Designing a minibinder for holo-[acyl-carrier-protein] synthase

A tryptophan, accompanied by phenylalanines and arginines, marks this largely helical site on the target, holo-[acyl-carrier-protein] synthase from Pseudomonadota.

Target sequence: MSIYGIGTDICAIARIEEAVARFGDGFYERILTEKERSREWTVPKLARRWAIKESVSKALGCGIGAKVGFQDIDVYHDENGKPHCVVRGFEHLIIHVSASDDTAYASAFAVAETRDA

Starting binder, 69 residues: NEDGPPTEEQRAEMRRLMEEAKPYLESPKLKILYDLVALPGLWEVITRKQMRELMEDMKRLMREYIESQ

A model of the two together, with the target as the first chain:
């Protein structure tokens, strides 16, 4: 078991608010997977999710782009509120995520680790 | 197609516009748009139509600010 990569991201909630105001429901649909869209979303929650997905893509070494897009990253929470993450094409990795926000910013951290090889 | 992702040509042009806009970011309206456009990952989730509209707005806000000086 070893660390494959780590990533962090800080996202100004106001930028996400502007994106939502400008692009409407289509913005949510492009960021969130079908499973994720079954929940209710606020701007701070979306900012946390944005920061998580950016952090995950950094942990994978590629950033958000052609290799890993927002739709490839699925995040869900267990009954204790702990987030879990699965990434299309990287199912062989264990991906840990954590996020927080305050009034102005959302932040996230991701660790990708290999299973025993 | 207007619903497809931004083209490489559009991405290159937006990068040029962002560099051109930097001296004028004291303009509040331009700063808000610049910060939105600079959001990492945004270009992966907007359409060609949306990118075109952002570019048009950036050019317009720059011209308005410059002419107000």
């Amino acid at each position: 078991m070893s660390i494959y990569g780590i990533g962090t991201d800080i996202c100004a909630i106001a930028r996400i608010e502007e994106a939502v105001a400008r692009f409407g429901d289509g913005f949510y649909e492009r960021i969130l997977t079908e499973k994720e869209r079954s929940r209710e979303w606020t701007v701070p929650k979306l900012a946390r999710r944005w920061a998580i997905k950016e952090s995950v893509s950094k942990a994978l070494g590629c950033g958000i782009g052609a290799k890993v897009g927002f739709q490839d990253i699925d995040v869900y929470h267990d009954e204790n509120g702990k987030p879990h993450c699965v990434v299309r094409g990287f199912e062989h990795l264990i991906i840990h995520v954590s996020a927080s926000d305050d009034t102005a910013y959302a932040s996230a951290f991701a660790v990708a680790e290999t299973r025993d090889a | 197609n207007e619903d497809g992702p931004p083209t490489e040509e559009q991405r290159a042009e937006m990068r040029r516009l962002m560099e051109e806009a930097k001296p004028y970011l004291e303009s509040p309206k331009l700063k808000i748009l610049y910060d939105l456009v600079a959001l990492p990952g945004l270009w992966e989730v907007i359409t060609r139509k949306q990118m075109r509209e952002l570019m048009e707005d950036m050019k317009r806000l720059m011209r308005e600010y410059i002419e107000s000086q």

The binder's second helix lies along target R15 to F23, the following loop meets the tryptophan, target W50, and the third helix returns past target R22 and F23. All structures and binding effects described here are computed, not measured. Every swap is in the binder, and each trial is built on and compared with the best design so far.

1. Problem: What does L33I/V45H do to the starting design? Solution: It is predicted to destabilize the complex greatly. Binder L33 only grazes target R22, whereas V45 nestles among target F27, R30, I31, W50 and F70. The variant has no reliable pose. A polar ring probably suits that mostly greasy pocket poorly, though neither swap is tested alone.

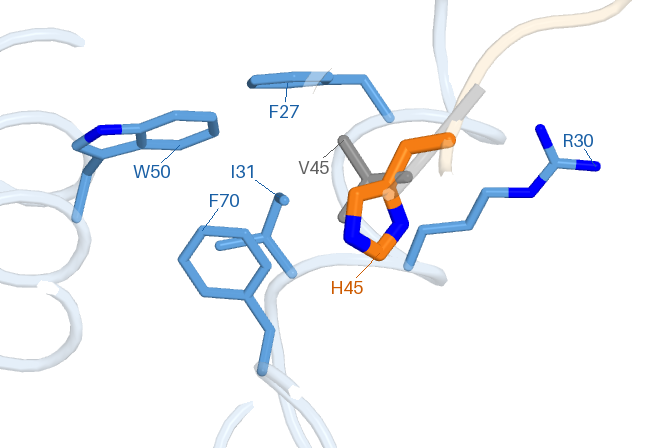
V45H, with the old side chain gray, the new one orange, and target F27, R30, I31, W50 and F70 blue. Throughout, dashed lines are the polar contacts of just the one model drawn; a bond that most other predictions lack is treated as absent in the text.

2. Problem: How does E44M/Q50S fare? Solution: The modelled interface deteriorates sharply. Beforehand, binder loop residue E44 rests on target I64 and G65, and third-helix Q50 on target F23. Afterwards the binder's placement is uncertain. Serine may be too short to reach the ring, but losing the loop's charge could also matter.

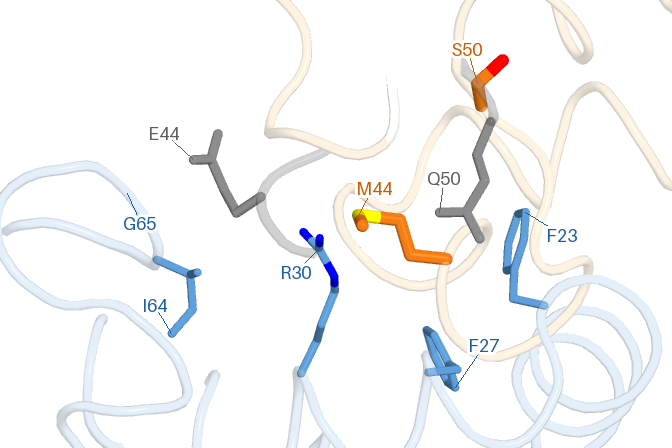
E44M/Q50S laid onto the earlier pose, near target F23, I64 and G65.

3. Problem: What follows from D35S/L42Q? Solution: A large destabilization is predicted. Binder D35 has a backbone hydrogen bond with target R15, and L42 lies against target F27 and W50. The variant cannot be placed with confidence, perhaps because polar glutamine is a poor partner for those rings.

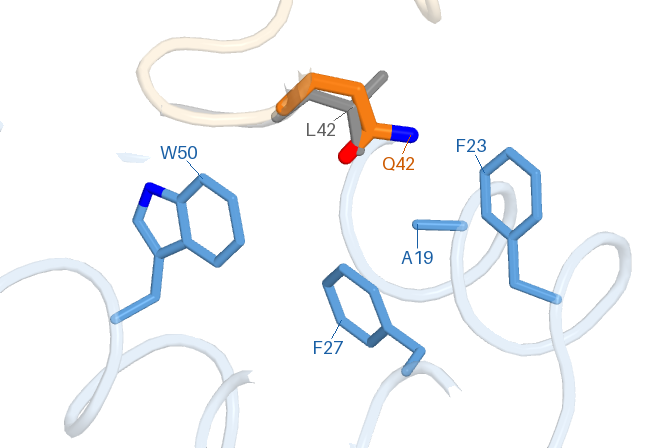
L42Q beside target F23, F27 and W50.

4. Problem: What about L36F/E53Q? Solution: The modelled interface deteriorates severely. Binder L36 fits against target E18, A19, R22 and F23, while E53 has no lasting contact. No dependable pose emerges. Crowding by phenylalanine is plausible, but a contribution from E53Q cannot be excluded.

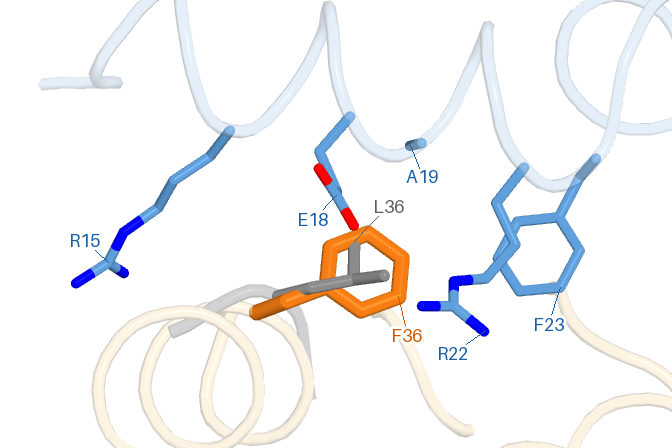
L36F among target E18, A19, R22 and F23.

5. Problem: What does L54F do in the third helix? Solution: This swap alone is predicted to destabilize the complex strongly. Leucine leans on target R22 and F23, and with phenylalanine the binding geometry becomes unclear. Both are hydrophobic, so size or shape seems to matter.

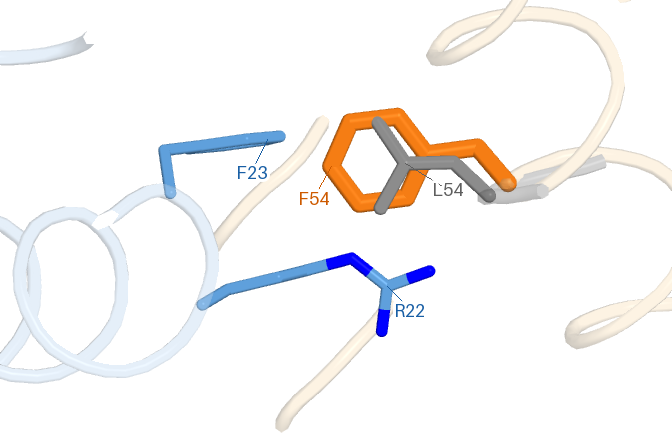
L54F next to target R22 and F23.

6. Problem: How does the complex respond to I32Y/L42W? Solution: Its modelled interface deteriorates greatly. Binder I32 touches target E18, and L42 meets target F27 and W50. The larger aromatic replacements yield no trustworthy arrangement, suggesting that at least one does not fit.

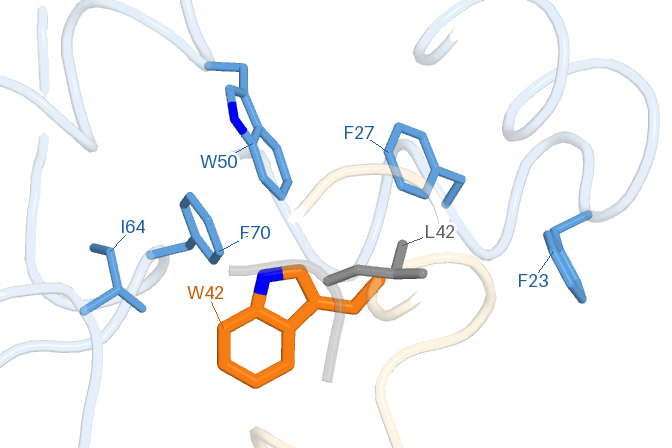
L42W with target F23, F27, W50 and F70.

7. Problem: What comes of D35G/L36I in the second helix? Solution: The pair is predicted to stabilize the complex, giving a new best design so far. Binder G35 keeps the backbone hydrogen bond with target R15, which needs no side chain. I36 retains target E18, A19 and F23 but not R22, and binder V45 loses its packing against target F27 and W50. These contacts do not explain the gain, and neither swap can take sole credit.

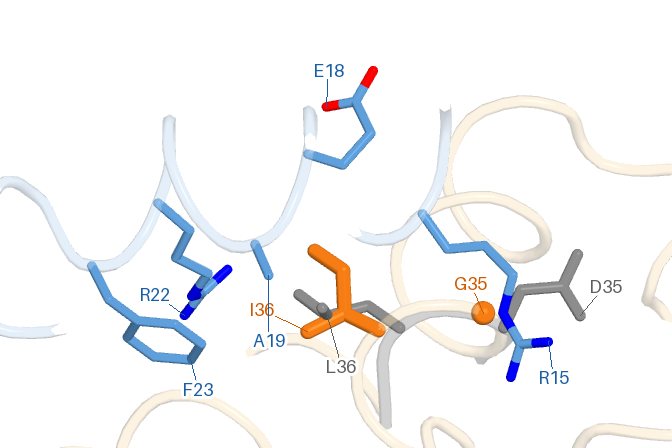
D35G/L36I along target R15, E18, A19, R22 and F23.

8. Problem: With D35G/L36I carried forward, what does L39Y/L54E do? Solution: The modelled interface deteriorates steeply. Binder position 39 keeps target R15 and trades I16 for C11 and W50. The new glutamate holds target R22 and F23 and adds a salt bridge to R22, while binder V45 regains target F27 and W50. However, binder I36 loses target A19, and binder A38 loses a backbone hydrogen bond with target R15. Disturbing the second helix may outweigh the added contacts.

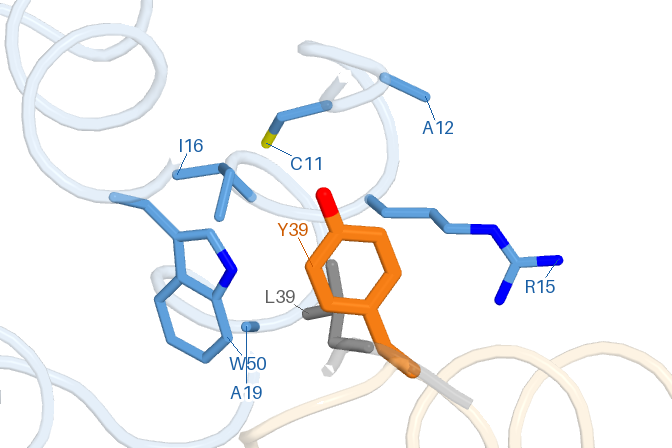
L39Y near target C11, R15, I16 and W50.

9. Problem: Where does G35W/L54D lead? Solution: It is predicted to destabilize the complex severely. Glycine's backbone bonds to target R15 and leucine covers target R22 and F23, but the variant has no credible placement. Added bulk at binder position 35, lost nonpolar surface at 54, or both could be responsible.

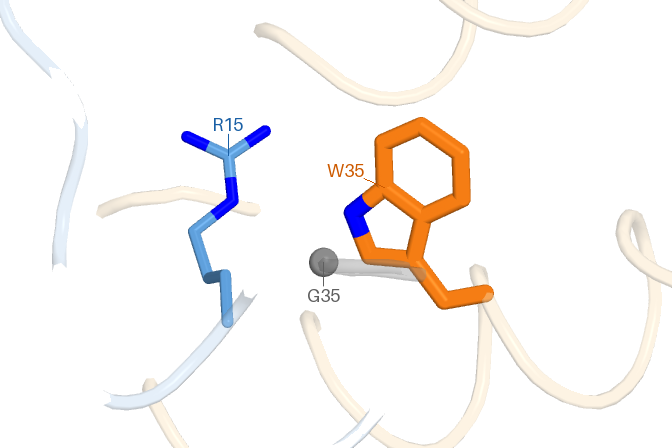
G35W laid onto the earlier pose, beside target R15.

10. Problem: What is the effect of I32K/E53Y? Solution: The modelled interface deteriorates greatly, and the binder sits differently. Binder position 32 leaves target E18, and its lysine forms a salt bridge with target D72 while touching target A66 and hydrogen bonding to its backbone. Binder position 53 loses its faint contact with target R22. New polar bonds apparently do not compensate for leaving the original arrangement.

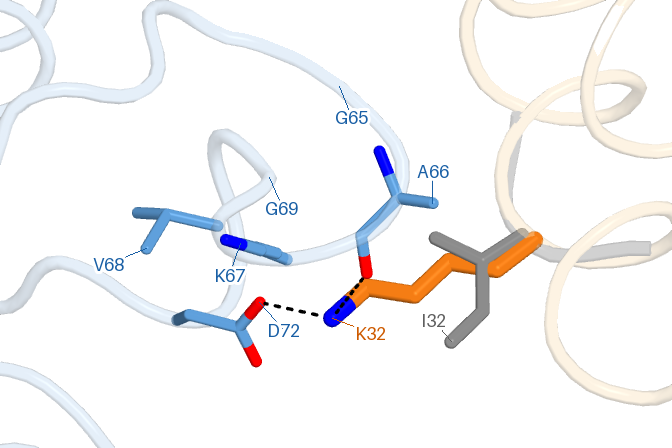
I32K near target A66 and D72, with the old binder laid onto the new pose.

11. Problem: What happens with E53W alone? Solution: Strong destabilization is predicted. The glutamate merely brushes target R22, yet tryptophan leaves the pose unresolved. So slight a contact does not explain so large an effect.

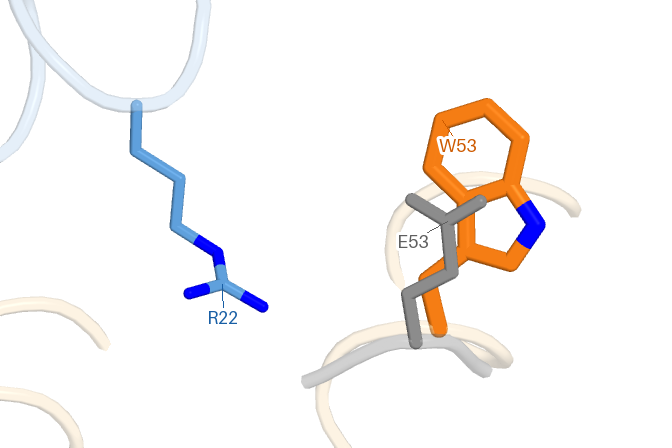
E53W beside target R22.

12. Problem: How does V45E/E53Q compare? Solution: The modelled interface deteriorates drastically. Binder V45 sits against target R30, I31 and F70, with a backbone hydrogen bond to R30, while E53 skims target R22. No convincing pose remains. Burying a charge at binder position 45 may be costly even near an arginine, though the second swap clouds that reading.

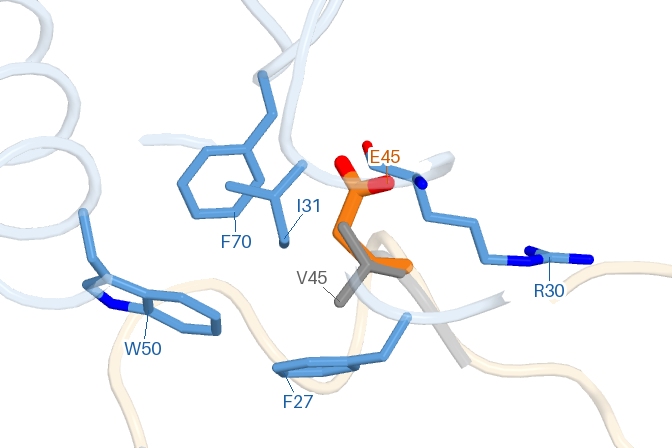
V45E laid onto the earlier pose, among target R30, I31 and F70.

13. Problem: And L54K? Solution: Lysine is predicted to destabilize the complex greatly. Leucine's contacts with target R22 and F23 give way to an uncertain placement. Repulsion from the arginine may contribute, but the aromatic and acidic replacements also fare badly, pointing to a preference for leucine's nonpolar shape.

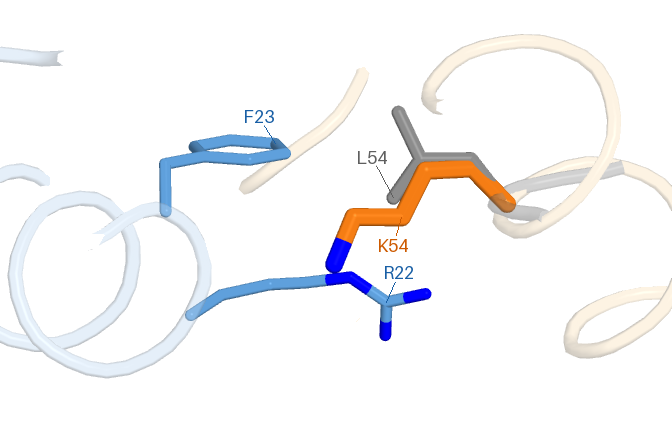
L54K laid onto the earlier pose, by target R22 and F23.

14. Problem: What does A38Y do at the end of the second helix? Solution: The modelled interface deteriorates. Alanine's backbone hydrogen bond with target R15 disappears, and tyrosine finds no consistent partner. Binder G35 also loses its bond to R15, while binder V45 exchanges target I31 for W50. The larger side chain probably nudges the neighbouring backbone out of position.

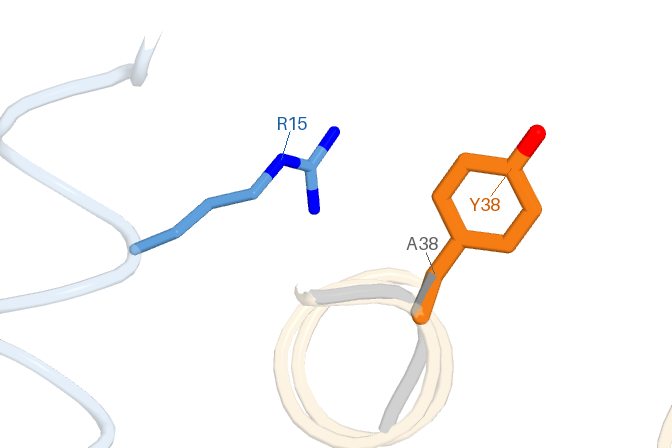
A38Y next to target R15.

15. Problem: What results from Q50E in the third helix? Solution: The modelled interface improves, and this becomes the best design so far. Glutamate preserves glutamine's contact with target F23 and adds a salt bridge to target R30. The likely benefit is a complementary charge with almost no change in shape.

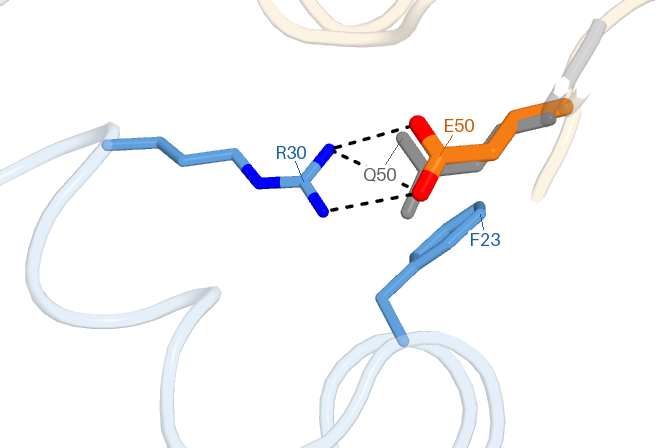
Q50E with target F23 and R30.

16. Problem: With Q50E also retained, how does I36Y/V45Q fare? Solution: It is predicted to destabilize the complex heavily. In the best design so far, binder I36 meets target E18, A19, R22 and F23, and V45 meets target R30, I31 and F70. The variant cannot be positioned reliably. Both swaps replace compact hydrophobic side chains with larger, more polar ones, and either could spoil the fit.

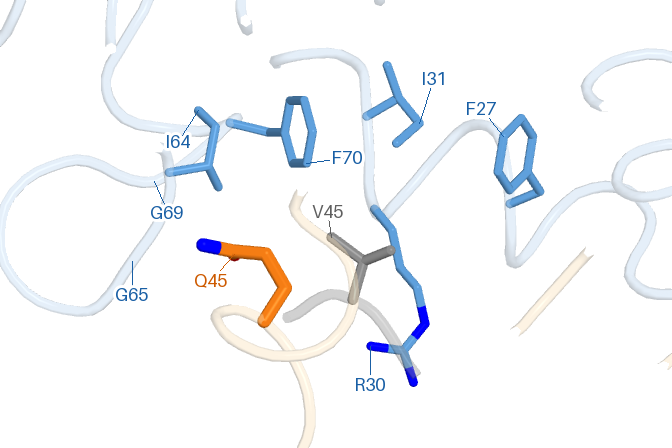
V45Q amid target F27, R30, I31 and F70.

17. Problem: What does E53V/D57H bring? Solution: The modelled interface deteriorates sharply, with the binder in another pose. Binder D57's salt bridge to target R22 is gone, and histidine instead contacts target S98, A99 and S100, hydrogen bonding to S100. Binder position 53 shifts its glancing contact from target R22 to T8 and F109. Removing both acids near R22 may loosen the third helix's hold.

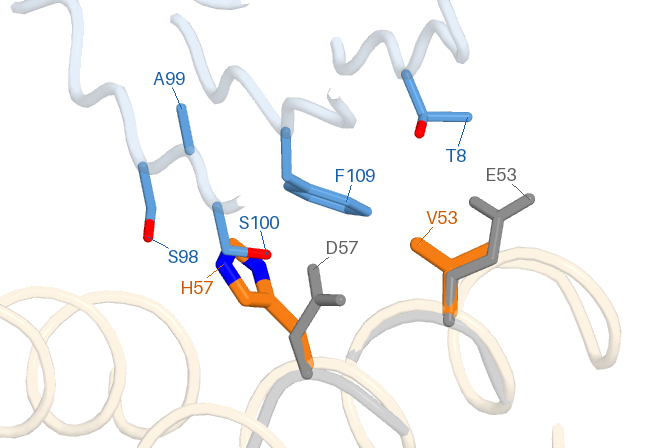
E53V/D57H near target T8, S98, A99, S100 and F109, with the old binder laid onto the new pose.

The best design overall carries D35G/L36I/Q50E. Its interface is confidently modelled, and together the swaps are predicted to stabilize the complex greatly relative to the start.

Final sequence: NEDGPPTEEQRAEMRRLMEEAKPYLESPKLKILYGIVALPGLWEVITRKEMRELMEDMKRLMREYIESQ

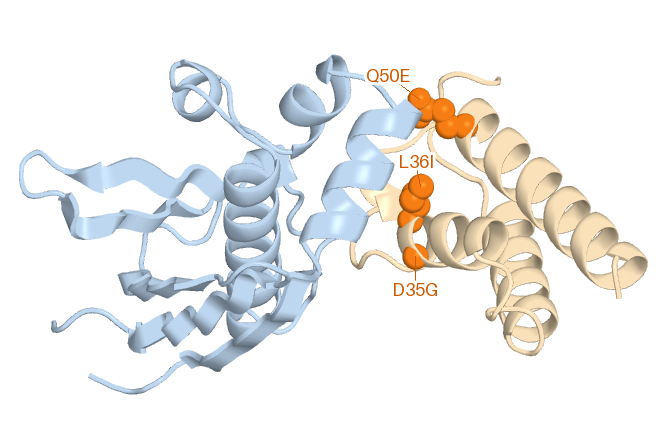
The final complex, with the target pale blue, the binder pale orange and the changed side chains as orange spheres.

For this target, the predictions favor aliphatic side chains at the heart of the binder's interface: I36 and L54 against target R22 and F23, L39 against target R15, I16 and W50, L42 against target F27, I46 against target F23, and V45 against target R30, I31 and F70. They favor small residues at binder positions 35 and 38, whose backbones bond with target R15, while the unvaried binder P40 and G41 make backbone bonds with target W50 and E54. Acids suit binder positions 50 and 57, opposite target R30 and R22.

The predictions disfavor aromatic or charged replacements for binder L54 and bulky rings at binder positions 38 and 53. Less certainly, since the evidence comes from paired swaps, they also disfavor rings at binder positions 36, 39 and 42, polar side chains at 42 and 45, and removal of the acids near target R22.